The surface this nanobody covers on Ferrous iron transport protein A, from Eggerthellaceae, has three parts: an N-terminal stretch, a hydrophobic patch built around a phenylalanine, and a few positively charged side chains nearby. All structures here are computed, and every statement about binding comes from assessing those modelled interfaces, with nothing measured.

Target sequence: MVAKDSSVGASMPQVPLAFLESGRRGVVVKVRGRDEQRRHLENLGFVAGAPVGVASHVAGDLIVEVKGTRVALSREAALKVVVAAG

Starting nanobody: QVQLVESGGGMVQPGGSLRLSCAASGFTFSSYEMSWVRRAPGKGPEWVSYINPSGSTILYADSVKGRFTISRDNAKNTLYLQMNSLKPEDTALYYCARHDGRRGGMGYWGQGTQVTVSS

Backbone model:
Amino acid sequence: MVAKDSSVGASMPQVPLAFLESGRRGVVVKVRGRDEQRRHLENLGFVAGAPVGVASHVAGDLIVEVKGTRVALSREAALKVVVAAG
Amino acid sequence: QVQLVESGGGMVQPGGSLRLSCAASGFTFSSYEMSWVRRAPGKGPEWVSYINPSGSTILYADSVKGRFTISRDNAKNTLYLQMNSLKPEDTALYYCARHDGRRGGMGYWGQGTQVTVSS
Repeated sequence: MVAKDSSVGASMPQVPLAFLESGRRGVVVKVRGRDEQRRHLENLGFVAGAPVGVASHVAGDLIVEVKGTRVALSREAALKVVVAAG
Repeated sequence: QVQLVESGGGMVQPGGSLRLSCAASGFTFSSYEMSWVRRAPGKGPEWVSYINPSGSTILYADSVKGRFTISRDNAKNTLYLQMNSLKPEDTALYYCARHDGRRGGMGYWGQGTQVTVSS
């Protein structure tokens, strides 16, 4: 059964930021985790309601735009940022 | 050719269990991050669960956490979703999705397997 589906650009209500293609945008829903990294991400601007964009993926890491600034996130950090994509 | 074939769906009563399988071929399955995505009637897709290549990093949507378990068998090129304590809101077409490491999205999906939870 073949499944090459190029129609996956549809909106998703909650998805990790790491799963957005380069060039896609979303709105932060929440940041997962209960540690210092969660607090650090929130201080960088990843708070509920904040618009974010994915500029690129580089070896699994992300360059994202938040608060008008480009921020480098490890894949692990980007997995903790939950967005509404769309 | 990338192929993903989901199976194991069916009709079940609330509180029941199902195990979904996804047979992968046409790529090196053990090298790819995988997800389950579902589409309920009249709604857009909803990401359900994620597993990295080694199985060491696993994520769930809040709506299924504690009830669903994702796993993979890299020797058999198969992704699994064990679904317990099923609810009517879990009714959906369930897709196995492969992440695209280069561009980051979920570029390849199967045709889906239907899960229906009703009294």

Residues are numbered sequentially along each chain, without an antibody numbering scheme. At the start, the binder's W47, Y50 and H99 gather around target F19, while its Y50 and L59 rest against target L79. Salt bridges join binder E33 to target R75, and binder D62 to target K30 and R32. In the binder's CDR3 loop, R103 forms a backbone hydrogen bond with target S22, and M106 lies against target M12. Each step makes one mutation in the current lead, the best nanobody so far.

What happens when L59F puts an aromatic ring in CDR2? Prediction: the modelled interaction gets much weaker. Leucine sits against target L79, and phenylalanine does too, while elsewhere binder P45 loses contact with target A10. These small differences do not explain so large a drop. The starting design remains the current lead.

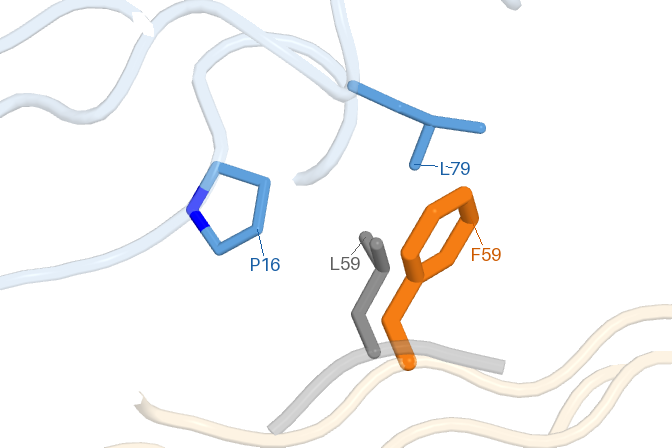
L59F beside target P16 and L79, with the old side chain in gray, the new one in orange and target residues in blue. Here and below, any dashes link polar atoms that lie close in one sampled model; a bond that most other predictions lack is treated as absent in the text.

How does Y108W, a larger aromatic in CDR3, fare? Prediction: a gain in expected affinity. Tyrosine only grazes target A3 and D5, whereas tryptophan lies along target D5, S6 and S7 and makes backbone hydrogen bonds with K4 and D5. Further backbone bonds appear, from binder G105 to target F19 and from binder M106 to target S7, though binder P45 leaves target M12. The larger ring seems to help CDR3 and the target's N-terminal stretch line up. Y108W joins the current lead.

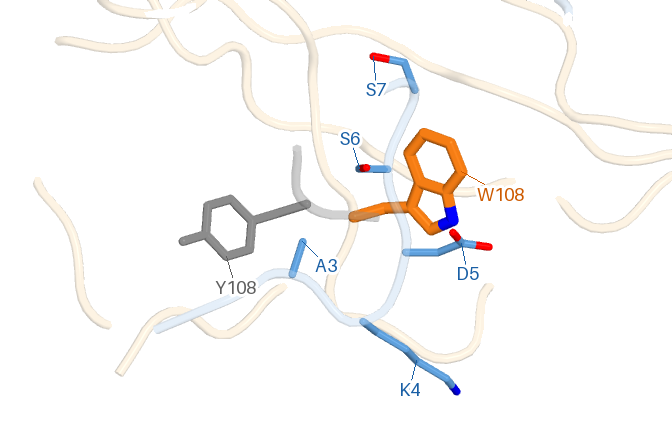
Y108W with target residues A3 through S7.

What does M106L, one hydrophobic side chain for another, do in CDR3? Prediction: modelled affinity decreases. Leucine still reaches target M12 and F19, but lacks methionine's packing and hydrogen bonds with target S7. Binder R103 and W108 lose backbone bonds too, suggesting that hydrophobicity alone is not enough here. Methionine stays.

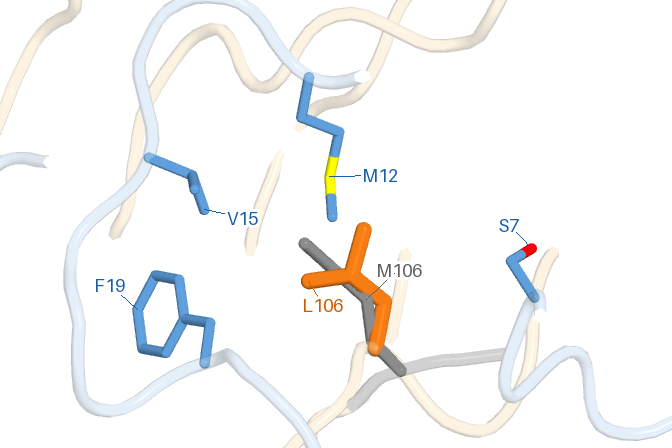
M106L among target S7, M12, V15 and F19.

How does the loop respond to a negative charge, G105D? Prediction: the design is far less likely to bind, by the model. Glycine's backbone bond with target F19 disappears, and the aspartate sits near the similarly charged target E21. Binder R103 also loses its bond with target S22. Repulsion may contribute, as may the loss of glycine's flexibility. The mutation is dropped.

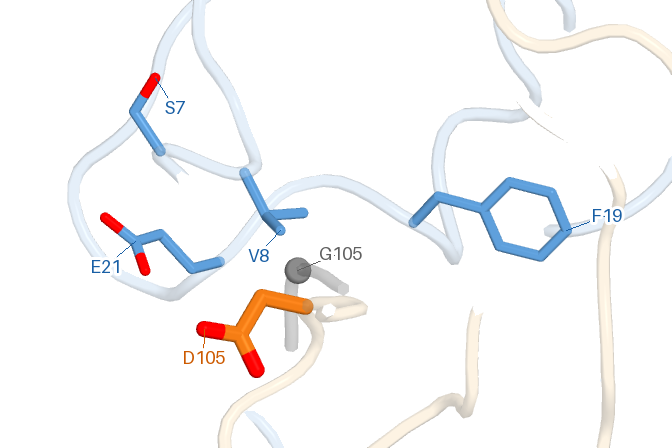
G105D near target S7, V8, F19 and E21.

What about an uncharged side chain there, G105L? Prediction: a large computed loss. Leucine touches target F19, but the backbone bond to that residue is gone, along with those from binder R103 to target S22 and binder M106 to target S7. Since charged and hydrophobic replacements both do badly, glycine's small size or backbone freedom is probably what counts. G105 is kept.

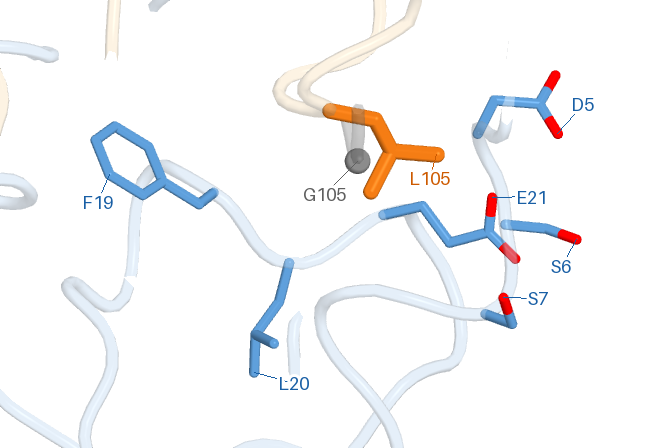
G105L with target D5 through S7 and F19 through E21.

What follows when W108N swaps the ring for a small amide? Prediction: the modelled interaction gets weaker. Asparagine only brushes target A3 and K4, giving up tryptophan's hold on target K4 through S7. Binder W109 picks up target K4, but the backbone bonds that binder G105 and M106 gained with tryptophan vanish. The current lead is unchanged.

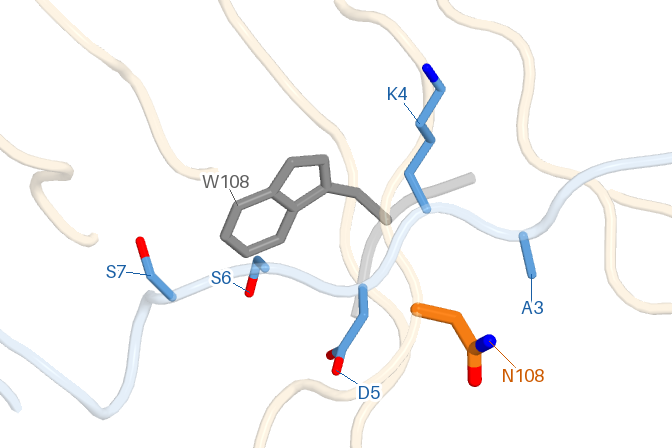
W108N alongside target A3 through S7.

How does R103Y, replacing a charged CDR3 residue with an aromatic one, turn out? Prediction: it is expected to be very damaging. Both residues make the backbone bond with target S22, so the visible changes lie elsewhere. Binder G105 and M106 lose their backbone pairing with target F19 and S7, while the framework gains contacts with target V8 and M12 and loses one with A10. The loop may be seated differently, and arginine stays.

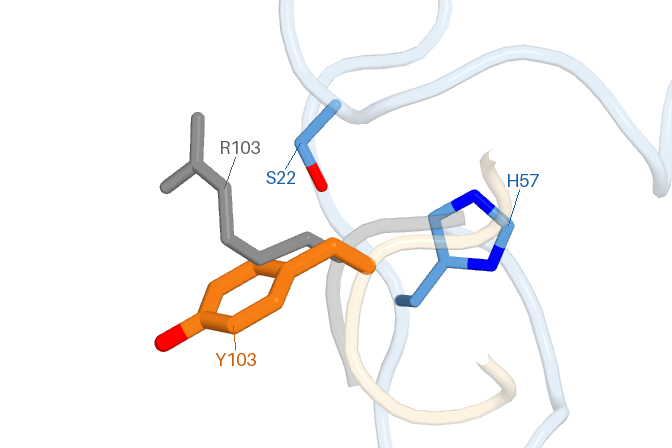
R103Y next to target S22 and H57.

What is the effect of a single aromatic ring, W108F? Prediction: computed affinity decreases. Phenylalanine makes only glancing contact with target V2, in place of tryptophan's packing on target D5 through S7. Binder P45 and W109 reach target M12, but binder G105 and M106 lose their backbone bonds. Being aromatic is apparently not sufficient, and tryptophan remains.

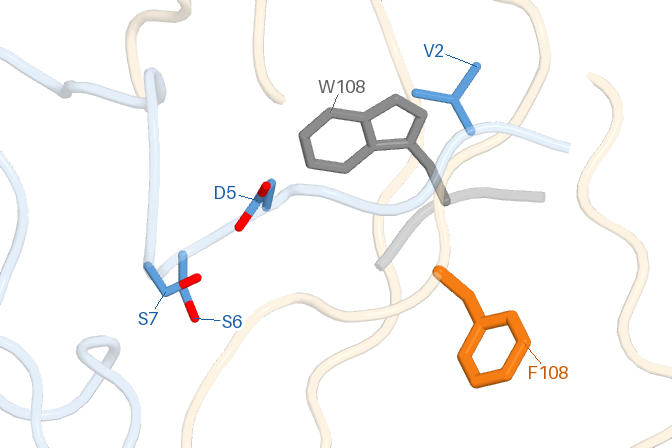
W108F with target V2, D5, S6 and S7.

And a branched aliphatic side chain, W108I? Prediction: a loss in modelled binding. Isoleucine also gives up tryptophan's contacts and merely skims target V2. A salt bridge appears between binder R103 and target E21, while binder G105 and M106 lose their pairing with target F19 and S7. This points to the shape of the broad indole ring as the useful feature, and the current lead keeps it.

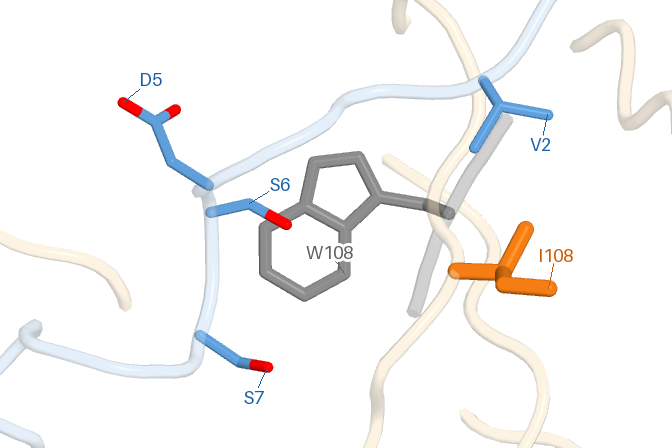
W108I with target V2, D5, S6 and S7.

What does proline do to the loop in M106P? Prediction: the modelled interaction gets much weaker. Proline touches target F19 but loses methionine's contacts with target S7 and M12. It has no backbone NH to donate and restricts the chain, which may be why bonds from binder R103 to target S22 and binder W108 to target K4 also go. Despite a new bond from binder G104 to target R75, the mutation is set aside.

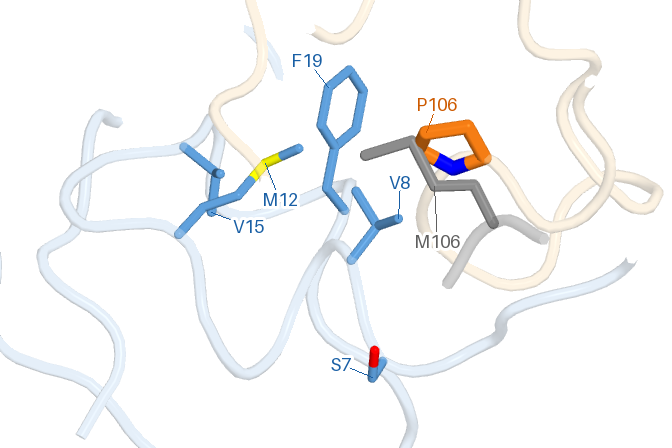
M106P among target S7, V8, M12, V15 and F19.

Does one added methyl group, G104A, matter? Prediction: the design is less likely to bind, by the model. Both residues only lightly touch the target around F19 and E21. With alanine, however, the flanking binder residues R103 and G105 lose their backbone bonds with target S22 and F19, and binder W109 loses a bond to target V2. Glycine probably allows a turn that positions its neighbours, and it is retained.

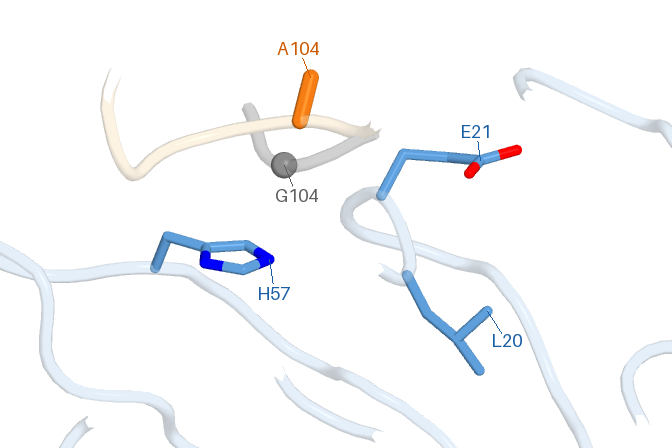
G104A near target L20, E21 and H57.

What comes of shortening a side chain with M106A? Prediction: expected affinity decreases sharply. Alanine scarcely reaches target S7 and no longer contacts target M12 or F19. Backbone bonds from binder G105 to target F19 and binder W108 to target K4 are lost too, so methionine's long side chain may anchor the surrounding loop. M106 stays.

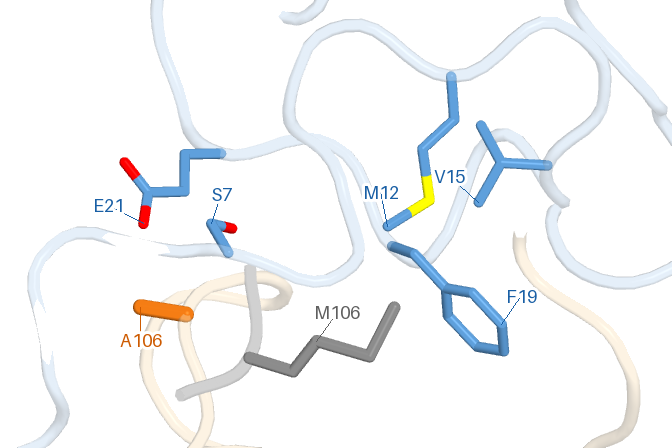
M106A with target S7, M12, V15, F19 and E21.

How does G107Y, a large ring in place of another CDR3 glycine, fare? Prediction: the modelled interaction gets stronger. Glycine hardly engages target A3, D5 and S6, whereas tyrosine settles against target A3, S6 and V8. This position evidently has room for a side chain, and the ring adds contact with the N-terminal stretch while the loop's backbone bonds persist. The current lead now carries G107Y/Y108W.

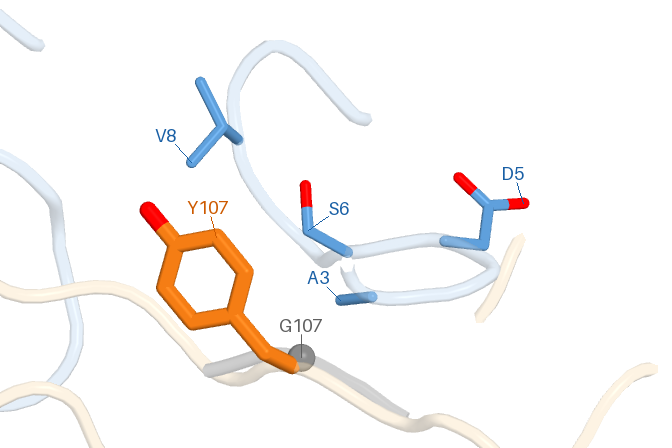
G107Y beside target A3, D5, S6 and V8.

With Y107 in place, what does the reversion W108Y do? Prediction: a large loss in computed binding. Tyrosine rests on target K4 without tryptophan's backbone bonds or its packing along target D5 through S7. Binder Y107 gains a hydrogen bond to target E21, but binder G105 and M106 lose their backbone pairing. The new neighbour does not appear to make tryptophan dispensable, so W108 is kept.

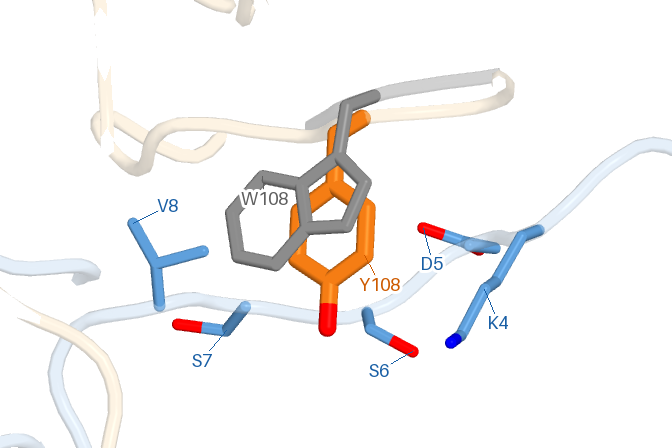
W108Y alongside target K4 through V8.

What happens with a small polar residue, M106S? Prediction: the mutation is expected to be highly damaging. Serine only grazes target S6 and V8, losing methionine's bonds with target S7 and its packing on S7 and M12. Other contacts hold in this step, which suggests that those of position 106 matter in their own right. The current lead stands.

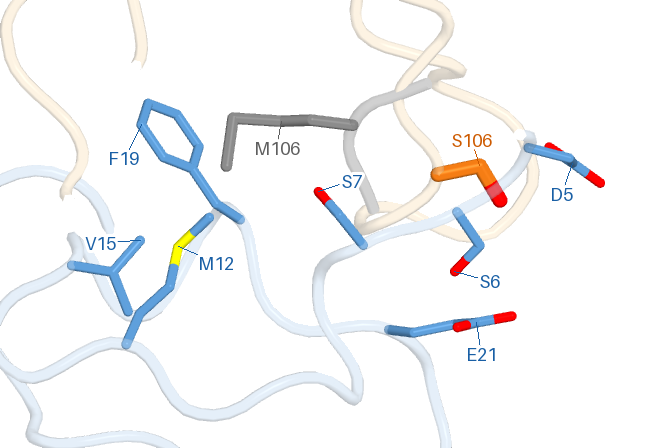
M106S with target D5 through S7, M12, V15, F19 and E21.

And a bulky aromatic at the same spot, M106Y? Prediction: modelled affinity decreases steeply. Tyrosine contacts target F19 instead of target S7 and M12. Binder Y107 trades its contact with target V8 for a hydrogen bond to target E21, and binder G105 loses its bond with target F19. A rigid ring seems unable to fit as the flexible methionine does, and it is not carried forward.

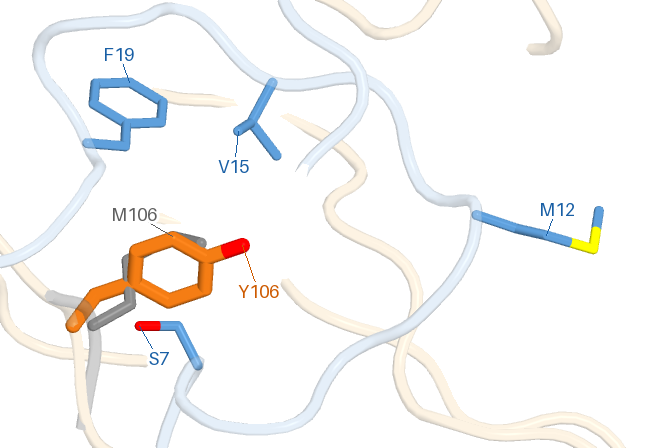
M106Y among target S7, M12, V15 and F19.

What does R103F, a nonpolar ring in place of arginine, change? Prediction: it is tolerated, with computed binding about the same. Phenylalanine keeps the backbone bond with target S22, and other contacts are undisturbed. The earlier R103Y differs by a hydroxyl group but was also made before G107Y, so the contrast cannot be assigned to either difference. With no clear gain, arginine stays.

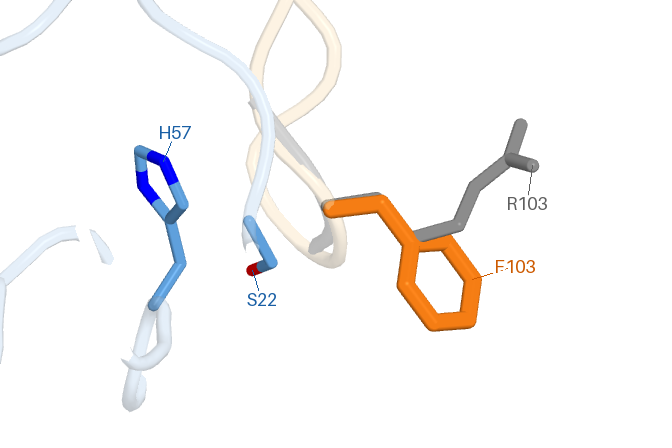
R103F next to target S22 and H57.

The best design overall is G107Y/Y108W. By the model it is far more likely to bind than the starting nanobody, and its interface is predicted with confidence.

Final sequence: QVQLVESGGGMVQPGGSLRLSCAASGFTFSSYEMSWVRRAPGKGPEWVSYINPSGSTILYADSVKGRFTISRDNAKNTLYLQMNSLKPEDTALYYCARHDGRRGGMYWWGQGTQVTVSS

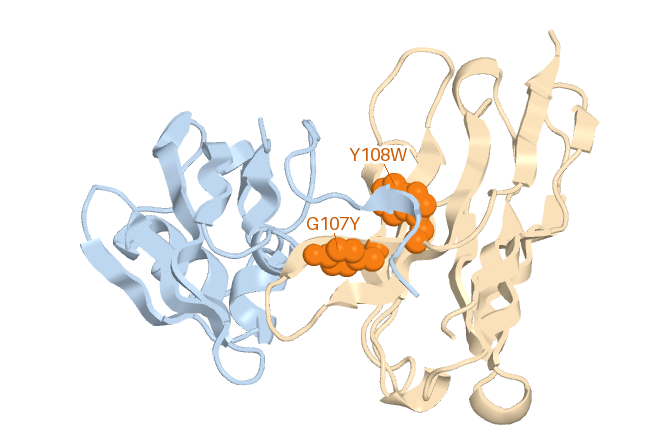
The whole final complex, with the target in pale blue, the binder in pale orange and the G107Y/Y108W side chains as orange spheres.

So what does this target want from a binder? The predictions favor a CDR3 that pairs its backbone with the target's N-terminal stretch and covers it with large side chains. Binder position 108 does best as tryptophan, lying along target D5 through S7, and position 107 gains from a tyrosine against target A3, S6 and V8. Position 106 suits the long, unbranched methionine, which reaches both target S7 and M12. Glycine is favored at 104 and 105, probably because it lets the loop form backbone bonds with target F19 and S22. Position 103 bonds through its backbone and accepts arginine or, with Y107 present, phenylalanine.

Around that loop, the favored design keeps binder W47, Y50 and H99 on target F19, leucine at 59 against target L79, and acidic residues at 33 and 62 facing target R75, K30 and R32, though of these binder positions only 59 was varied. The predictions argue against phenylalanine at 59, added side chains at 104 or 105, and smaller residues at 108, and they give reason for caution with tyrosine at 103. At 106, short, branched and ring-shaped replacements are all disfavored. Above all, they favor adding contact where it leaves the loop's backbone hydrogen bonds intact.